User: The target is a bacterial retroviral aspartyl protease, possibly just one domain of it, and the binder is an 88-residue minibinder.

Target: MEGTATSELHMFRKVLPRPPEMGRLLVNVTVSNATDPSMTLDCEALVDTGASHLVLPAAWKPRLGKLETVRILYPETATQETVRGEICGPIRLEVEGFGPIFTEVMFINMHPTDGRYEPMLGYTPLEQIPVTVDMARHRLVEVAADLR

Starting design: MSSEIEELKRRLLEEVGMSREHAERIIEIVKRYFGGELSRDPYLLILYGARKYPGETAIRFIIRQLARIPSILERRPELAKLAERLER

Computed backbone of the complex, before any changes:
Amino acid sequence: MEGTATSELHMFRKVLPRPPEMGRLLVNVTVSNATDPSMTLDCEALVDTGASHLVLPAAWKPRLGKLETVRILYPETATQETVRGEICGPIRLEVEGFGPIFTEVMFINMHPTDGRYEPMLGYTPLEQIPVTVDMARHRLVEVAADLR
Amino acid sequence: MSSEIEELKRRLLEEVGMSREHAERIIEIVKRYFGGELSRDPYLLILYGARKYPGETAIRFIIRQLARIPSILERRPELAKLAERLER
Repeated sequence: MEGTATSELHMFRKVLPRPPEMGRLLVNVTVSNATDPSMTLDCEALVDTGASHLVLPAAWKPRLGKLETVRILYPETATQETVRGEICGPIRLEVEGFGPIFTEVMFINMHPTDGRYEPMLGYTPLEQIPVTVDMARHRLVEVAADLR
Repeated sequence: MSSEIEELKRRLLEEVGMSREHAERIIEIVKRYFGGELSRDPYLLILYGARKYPGETAIRFIIRQLARIPSILERRPELAKLAERLER
């Protein structure tokens, strides 16, 4: 029975900012260079609709070979730190369980947590697949009306 | 599989909102360089470029990207020449 633990978690959330890990959804993705399929990487990405793009560590850019730079941005983090984001593409993105899309990736200098980077899957690629987050089942689900 | 080309044309016109002129030009390129049949990745790349860029810019982008795919470059090197001409 988790009733008491649930009550304590609710009070904890009232005192602190909503933890970013609440409702965390991690999905497996395969990313490859759109015109060089031998340049491929697999990773686990955090679904984060606060991000616009697929976001990968800049350190991983060479694993995808030569990519054209579409745009440079300077987004702010949750701590209001400005970071350099390089948007590159096209890349081929395949989210496990769904069909592939072509999209863009933003590379940023990520600070690893516990020796691990945390790639993010933002709202643009989610809309392109298309999928939405099923909060009750803690997974992505396909939007039924658009895939005839 | 001419139905894939008709569906691509429909998507370019109705989903992307591309002008008929530009959509028909893409369809002509598909017919000329791909025999009227596209595998999944080139098909999806065309839609990506058409959604990303307006009009003529979309066409230049699409041709440039398709021409860089190794299997297409080997089989259809003339597409790379077209891509270079369009980038001038």

How does this design sit?

Reply: Every structure and outcome here is a model's prediction, with nothing measured in an assay. The binder's third helix lies across the target's P90, P100 and F102, using L44, L45 and Y48, while its D41 and K52 pair with the target's R92 and E104. Its fourth helix and the following loop reach target E68 and T35. Each step tests one substitution on the running best.

User: Binder K52, in helix 3, forms a salt bridge with target E104 but lies near target R71, another positive charge. Is K52G worth it?

Reply: Probably not; binding is predicted to fall sharply, and the variant has no reliable placement. Glycine removes the repulsion, but losing the bridge and loosening the helix likely cost more.

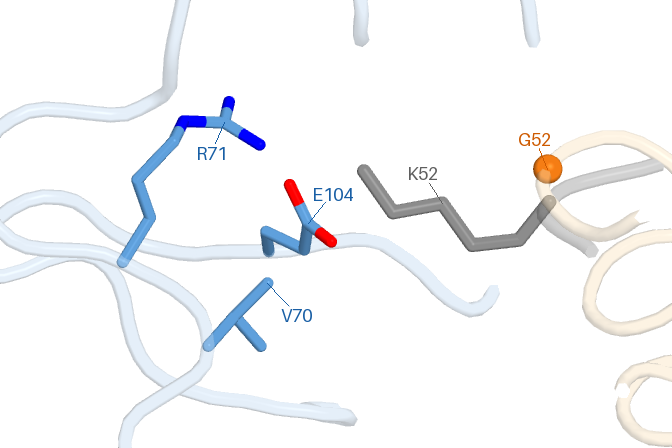
K52G laid onto the earlier pose near target V70, R71 and E104, with the old side chain gray, the new one orange and target residues blue. Dashes in these pictures mark polar contacts in a single prediction; a bond that most other predictions lack is treated as absent in the text.

User: Binder I69, in the loop after helix 4, rests against target T35. Is I69S better, worse or the same?

Reply: Worse, by prediction. S69 makes no lasting contact, and binder L44 loses target P100. Serine is probably too small to cover T35.

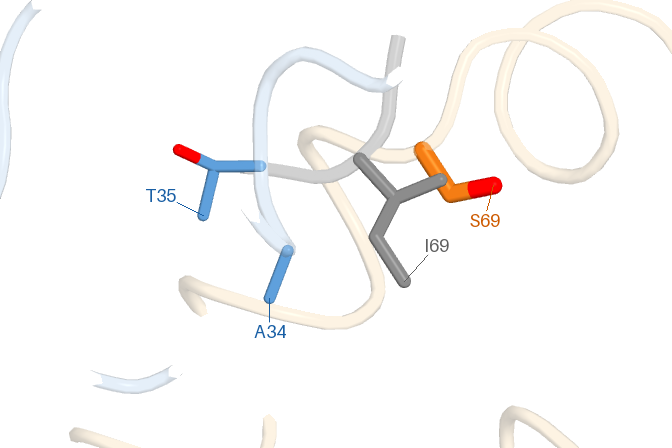
I69S beside target A34 and T35.

User: Binder L44, in helix 3, touches target P100 and F102. Would L44H mature affinity?

Reply: No, it erodes predicted affinity severely, leaving the binding mode uncertain. A polar imidazole is likely a poor replacement for leucine against these hydrophobic rings.

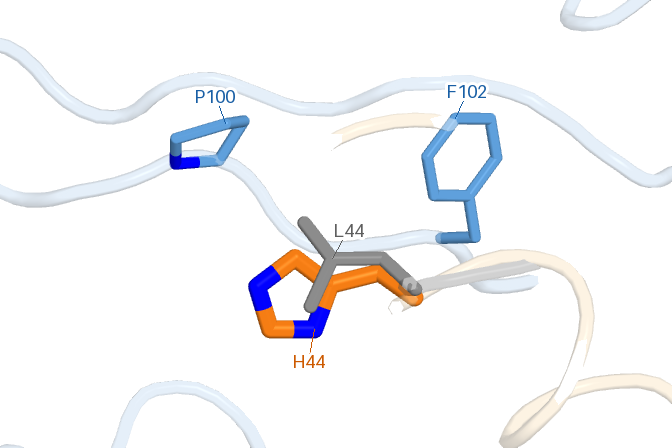
L44H beside target P100 and F102.

User: Binder Y48, in helix 3, spans target P90, F102, T103 and E104, hydrogen bonding to E104. Does Y48V gain or lose affinity?

Reply: It loses a great deal of predicted affinity, and no dependable pose emerges. A short, branched valine presumably cannot span the surface the ring covers.

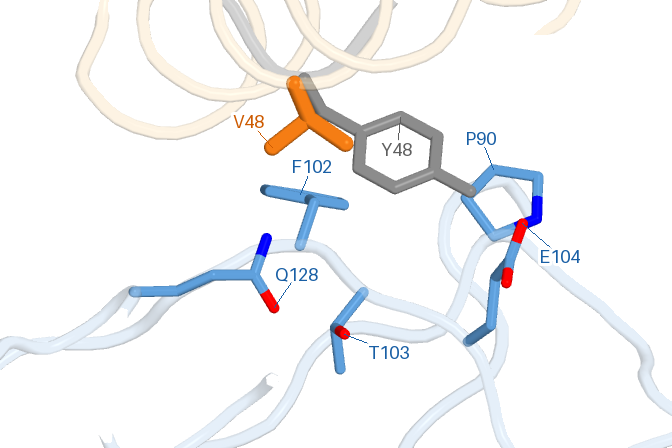
Y48V laid onto the earlier pose near target P90, F102, T103 and E104.

User: Binder R40, in helix 3, leans on target P100. Is R40M worthwhile?

Reply: Not for binding; little change is expected, so R40 stays. M40 has no consistent target contact, while binder Q65 trades its contact with target P90 for a hydrogen bond to target E68. The arginine seems to contribute little.

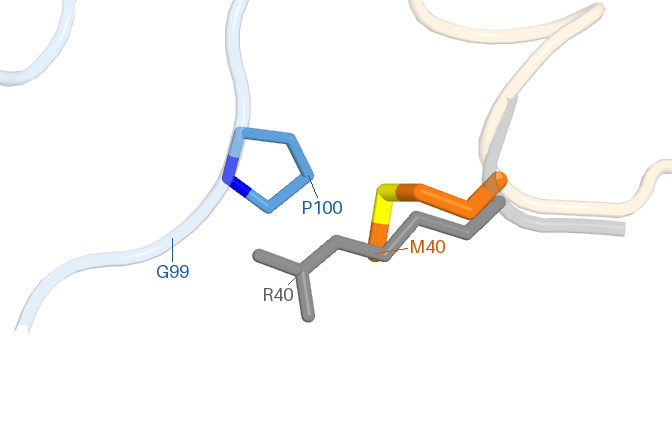
R40M beside target G99 and P100.

User: Binder R68, in helix 4, touches target T35 and forms a salt bridge with target E68. How does R68Y compare with the running best?

Reply: It is predicted to be worse, with no trustworthy pose. Tyrosine offers bulk but no positive charge, which the glutamate probably favors.

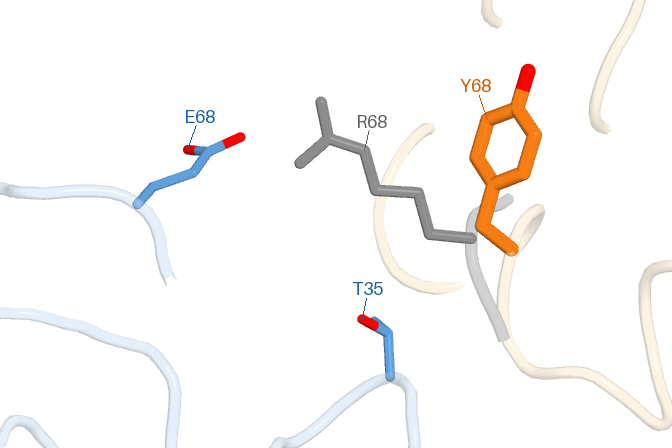
R68Y beside target T35 and E68.

User: Binder R64, in helix 4, also pairs with target E68. Would R64L be affinity-maturing?

Reply: No, computed affinity declines. L64 holds no regular contact with the target. Leucine suits a helix, but losing the charge pair is the likely cost.

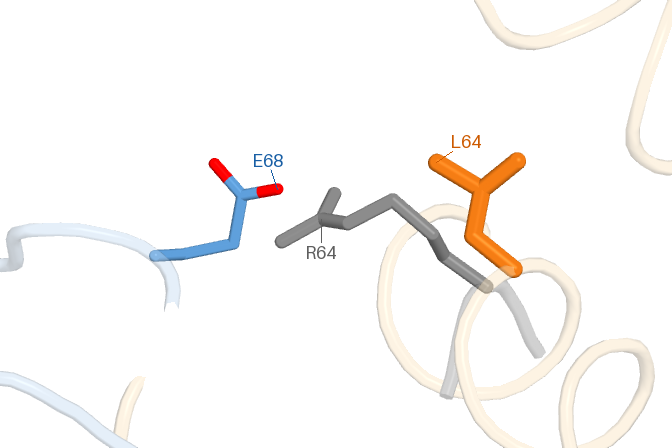
R64L beside target E68.

User: Binder D41, in helix 3, lies against target F102 and forms a salt bridge with target R92. Does D41S gain or lose affinity?

Reply: It loses heavily in the prediction, and the binder's position becomes unclear. Short, neutral serine cannot replace the carboxylate, which may anchor this end of the helix.

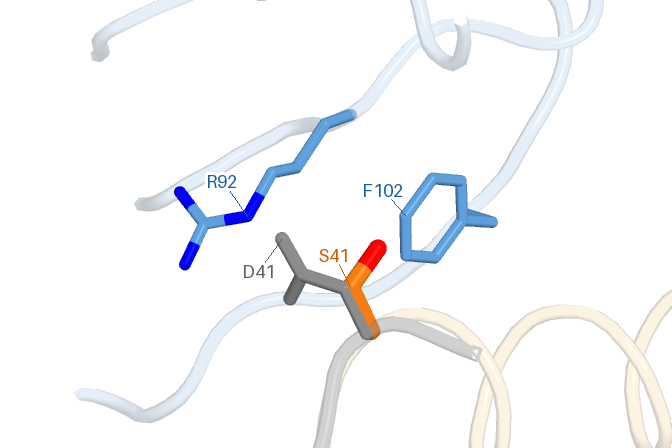
D41S laid onto the earlier pose near target R92 and F102.

User: Binder Y53, in the loop after helix 3, only grazes target V70. Is Y53P worth making?

Reply: Probably not; weaker binding is expected. P53 keeps no stable target contact, and binder F61, in helix 4, loses target P90. Proline may reshape the loop and shift that helix.

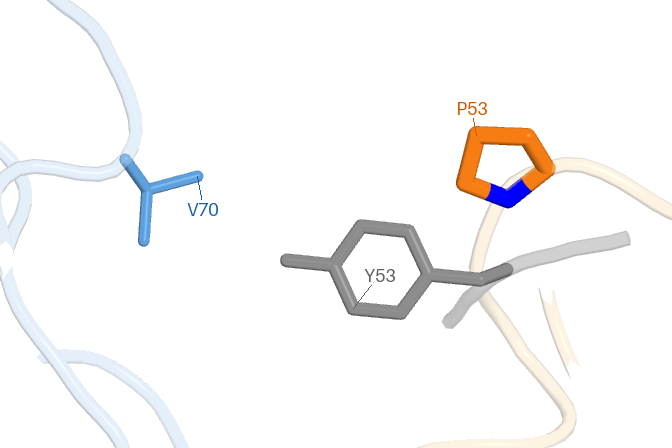
Y53P beside target V70.

User: Back to binder Y48, which covers target P90 and F102 through E104 and hydrogen bonds to E104. Is Y48W better, worse or the same?

Reply: Better, by prediction, and it becomes the running best. W48 touches the same residues but hydrogen bonds to the backbone of target F102 instead. The broader indole probably covers this patch more fully, with its NH meeting a partner less mobile than a glutamate side chain.

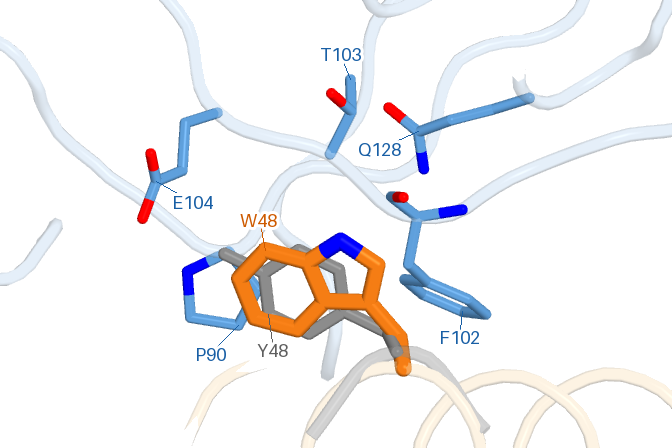
Y48W beside target P90, F102, T103 and E104.

User: Binder R64 pairs with target E68. Would R64F mature affinity?

Reply: No, modelled affinity drops steeply, and the pose is unresolved. Like leucine, phenylalanine removes the charge, suggesting that this spot needs the salt bridge more than hydrophobic bulk.

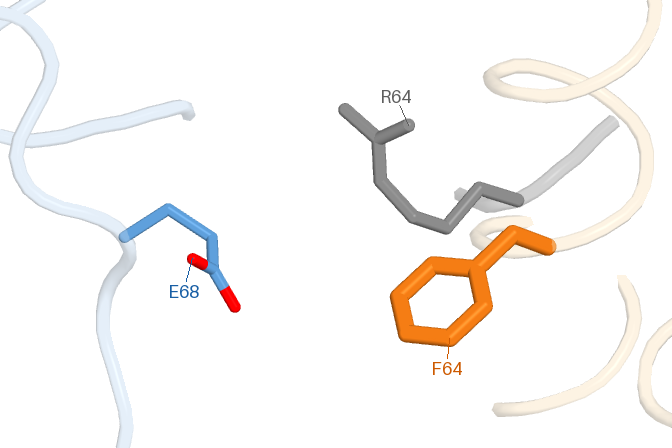
R64F beside target E68.

User: Binder I69 sits against target T35. Does I69Y gain or lose affinity?

Reply: It gains a great deal of predicted affinity and joins W48 in the running best. Y69 still touches just T35, so the contacts alone don't explain the size of the gain. A broad ring may cover that target loop better than isoleucine or serine.

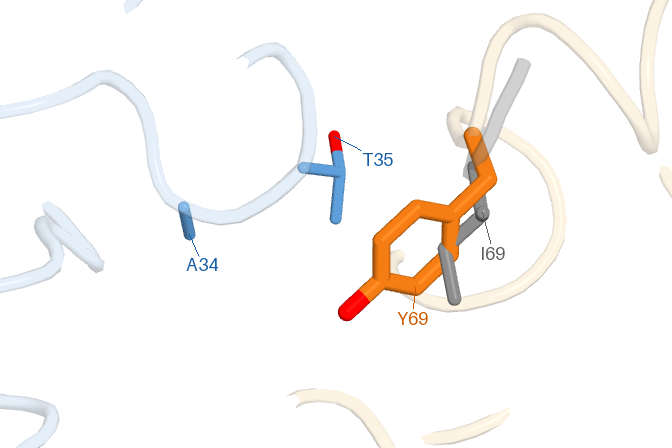
I69Y beside target A34 and T35.

User: Binder D41 touches target F102 and pairs with target R92. Is D41N worth it?

Reply: Probably not; a large fall in binding is predicted, with no convincing placement. Asparagine keeps nearly the same shape without the charge, which points to the salt bridge as the important feature.

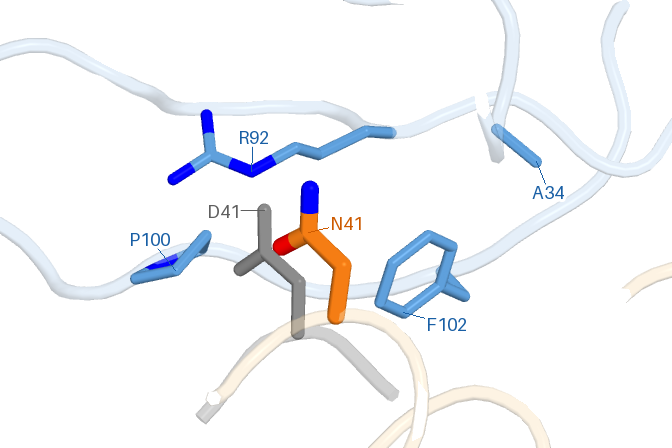
D41N laid onto the earlier pose near target A34, R92, P100 and F102.

User: Binder L45, in helix 3, nestles against target P90 and F102. Is L45F better, worse or the same?

Reply: Much worse, as modelled, and the pose is in doubt. Both side chains are hydrophobic, so the likely problem is a rigid ring crowding a space that fits leucine.

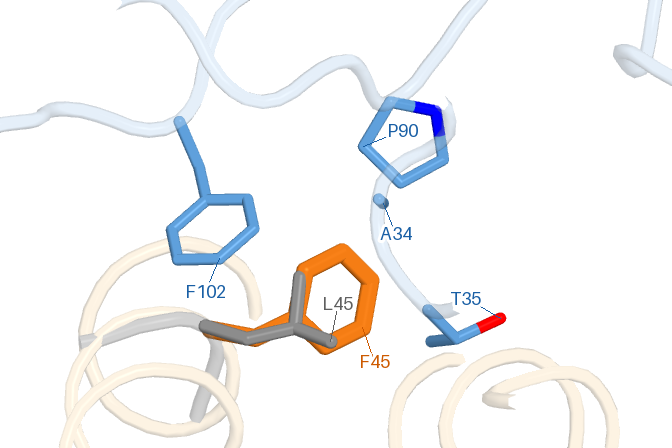
L45F laid onto the earlier pose near target A34, T35, P90 and F102.

User: Binder Y69 rests on target T35. Would Y69F count as affinity-maturing?

Reply: No, predicted affinity falls. F69 still touches T35, and binder R40 no longer sits near the like-charged target R92, which should if anything help. The hydroxyl appears to matter, though the contacts don't show why.

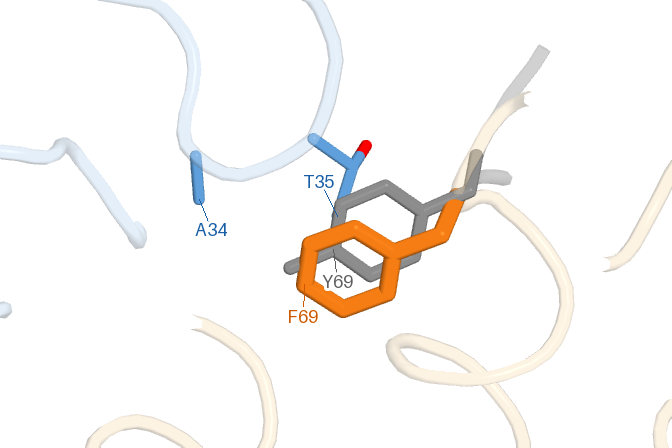
Y69F beside target A34 and T35.

User: Binder W48 covers target P90 and F102 through E104, bonding to the F102 backbone. With Y69 present, does W48Y gain or lose affinity?

Reply: It loses a lot of computed affinity. Y48 touches the same residues and returns the hydrogen bond to target E104. Binder Q65 and P70 pick up target T35 and P37, respectively, but binder R68 loses its salt bridge with target E68, and Y69 leaves T35. The benefit of Y69 may therefore depend on how W48 seats the binder.

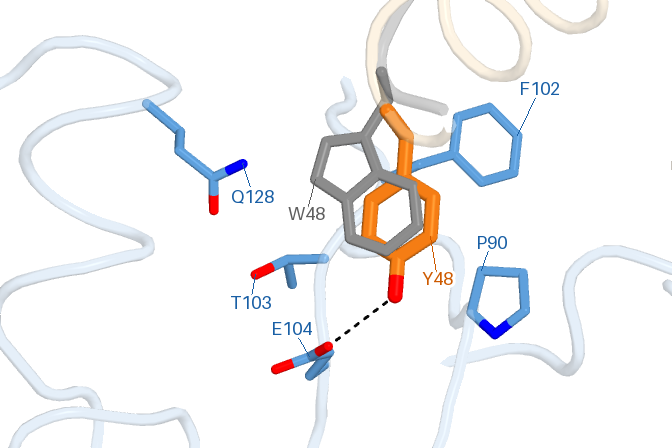
W48Y beside target P90, F102, T103 and E104.

User: Starting again from W48, with that same packing and backbone bond, is W48F worthwhile?

Reply: Probably not; binding is predicted to fall, though less than with tyrosine. F48 keeps the packing partners but makes no hydrogen bond. Since tyrosine makes one and fares worse, tryptophan's advantage likely lies in its size and its particular backbone partner.

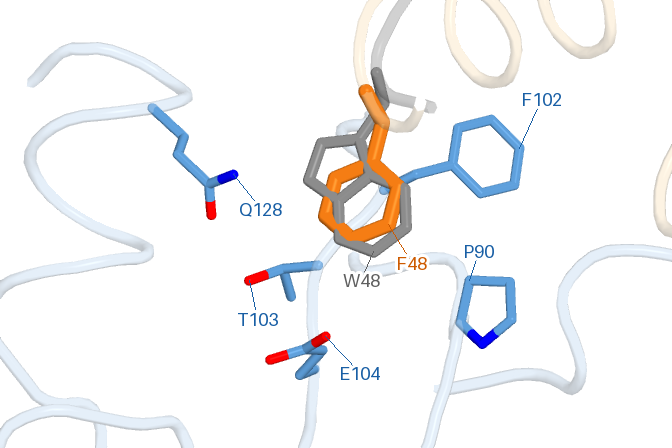
W48F beside target P90, F102, T103 and E104.

User: Binder D41 still meets target R92 and F102. Is D41Y better, worse or the same?

Reply: Far worse, by prediction. The binder adopts a different pose, with Y41 against target A34, P90 and F102 and no bridge to R92. As with serine and asparagine, the missing negative charge is the likely cause.

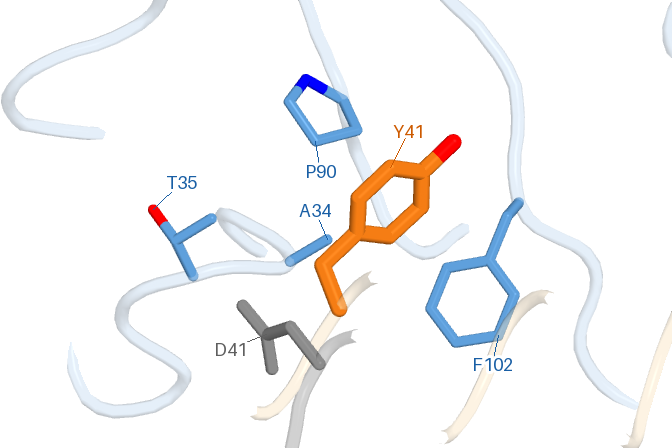
D41Y with the old binder laid onto the new pose, near target A34, T35, P90 and F102.

User: Which design is best overall?

Reply: The one carrying Y48W and I69Y. It is predicted to bind far better than the starting design, with a confidently modelled interface.

Final design: MSSEIEELKRRLLEEVGMSREHAERIIEIVKRYFGGELSRDPYLLILWGARKYPGETAIRFIIRQLARYPSILERRPELAKLAERLER

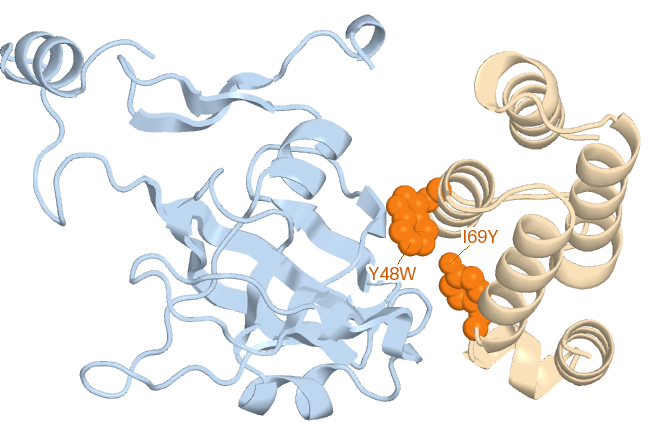
The final complex, with the target pale blue, the binder pale orange and the side chains that differ from the start as orange spheres.

User: What does this target want from a binder?

Reply: The predictions favor a hydrophobic center over the target's P90 and F102: leucines at binder positions 44 and 45, and tryptophan at 48, bonding to the F102 backbone. Around it they favor complementary charges, with binder D41 facing target R92, binder K52 facing target E104, and binder R64 and R68 facing target E68. Tyrosine at binder position 69 is preferred over target T35, at least alongside W48, while position 40 tolerates methionine.

They disfavor removing any of those charge pairs, even with a similarly shaped residue. They also argue against histidine at binder position 44, phenylalanine at 45, smaller side chains at 48 or 69, and proline at 53.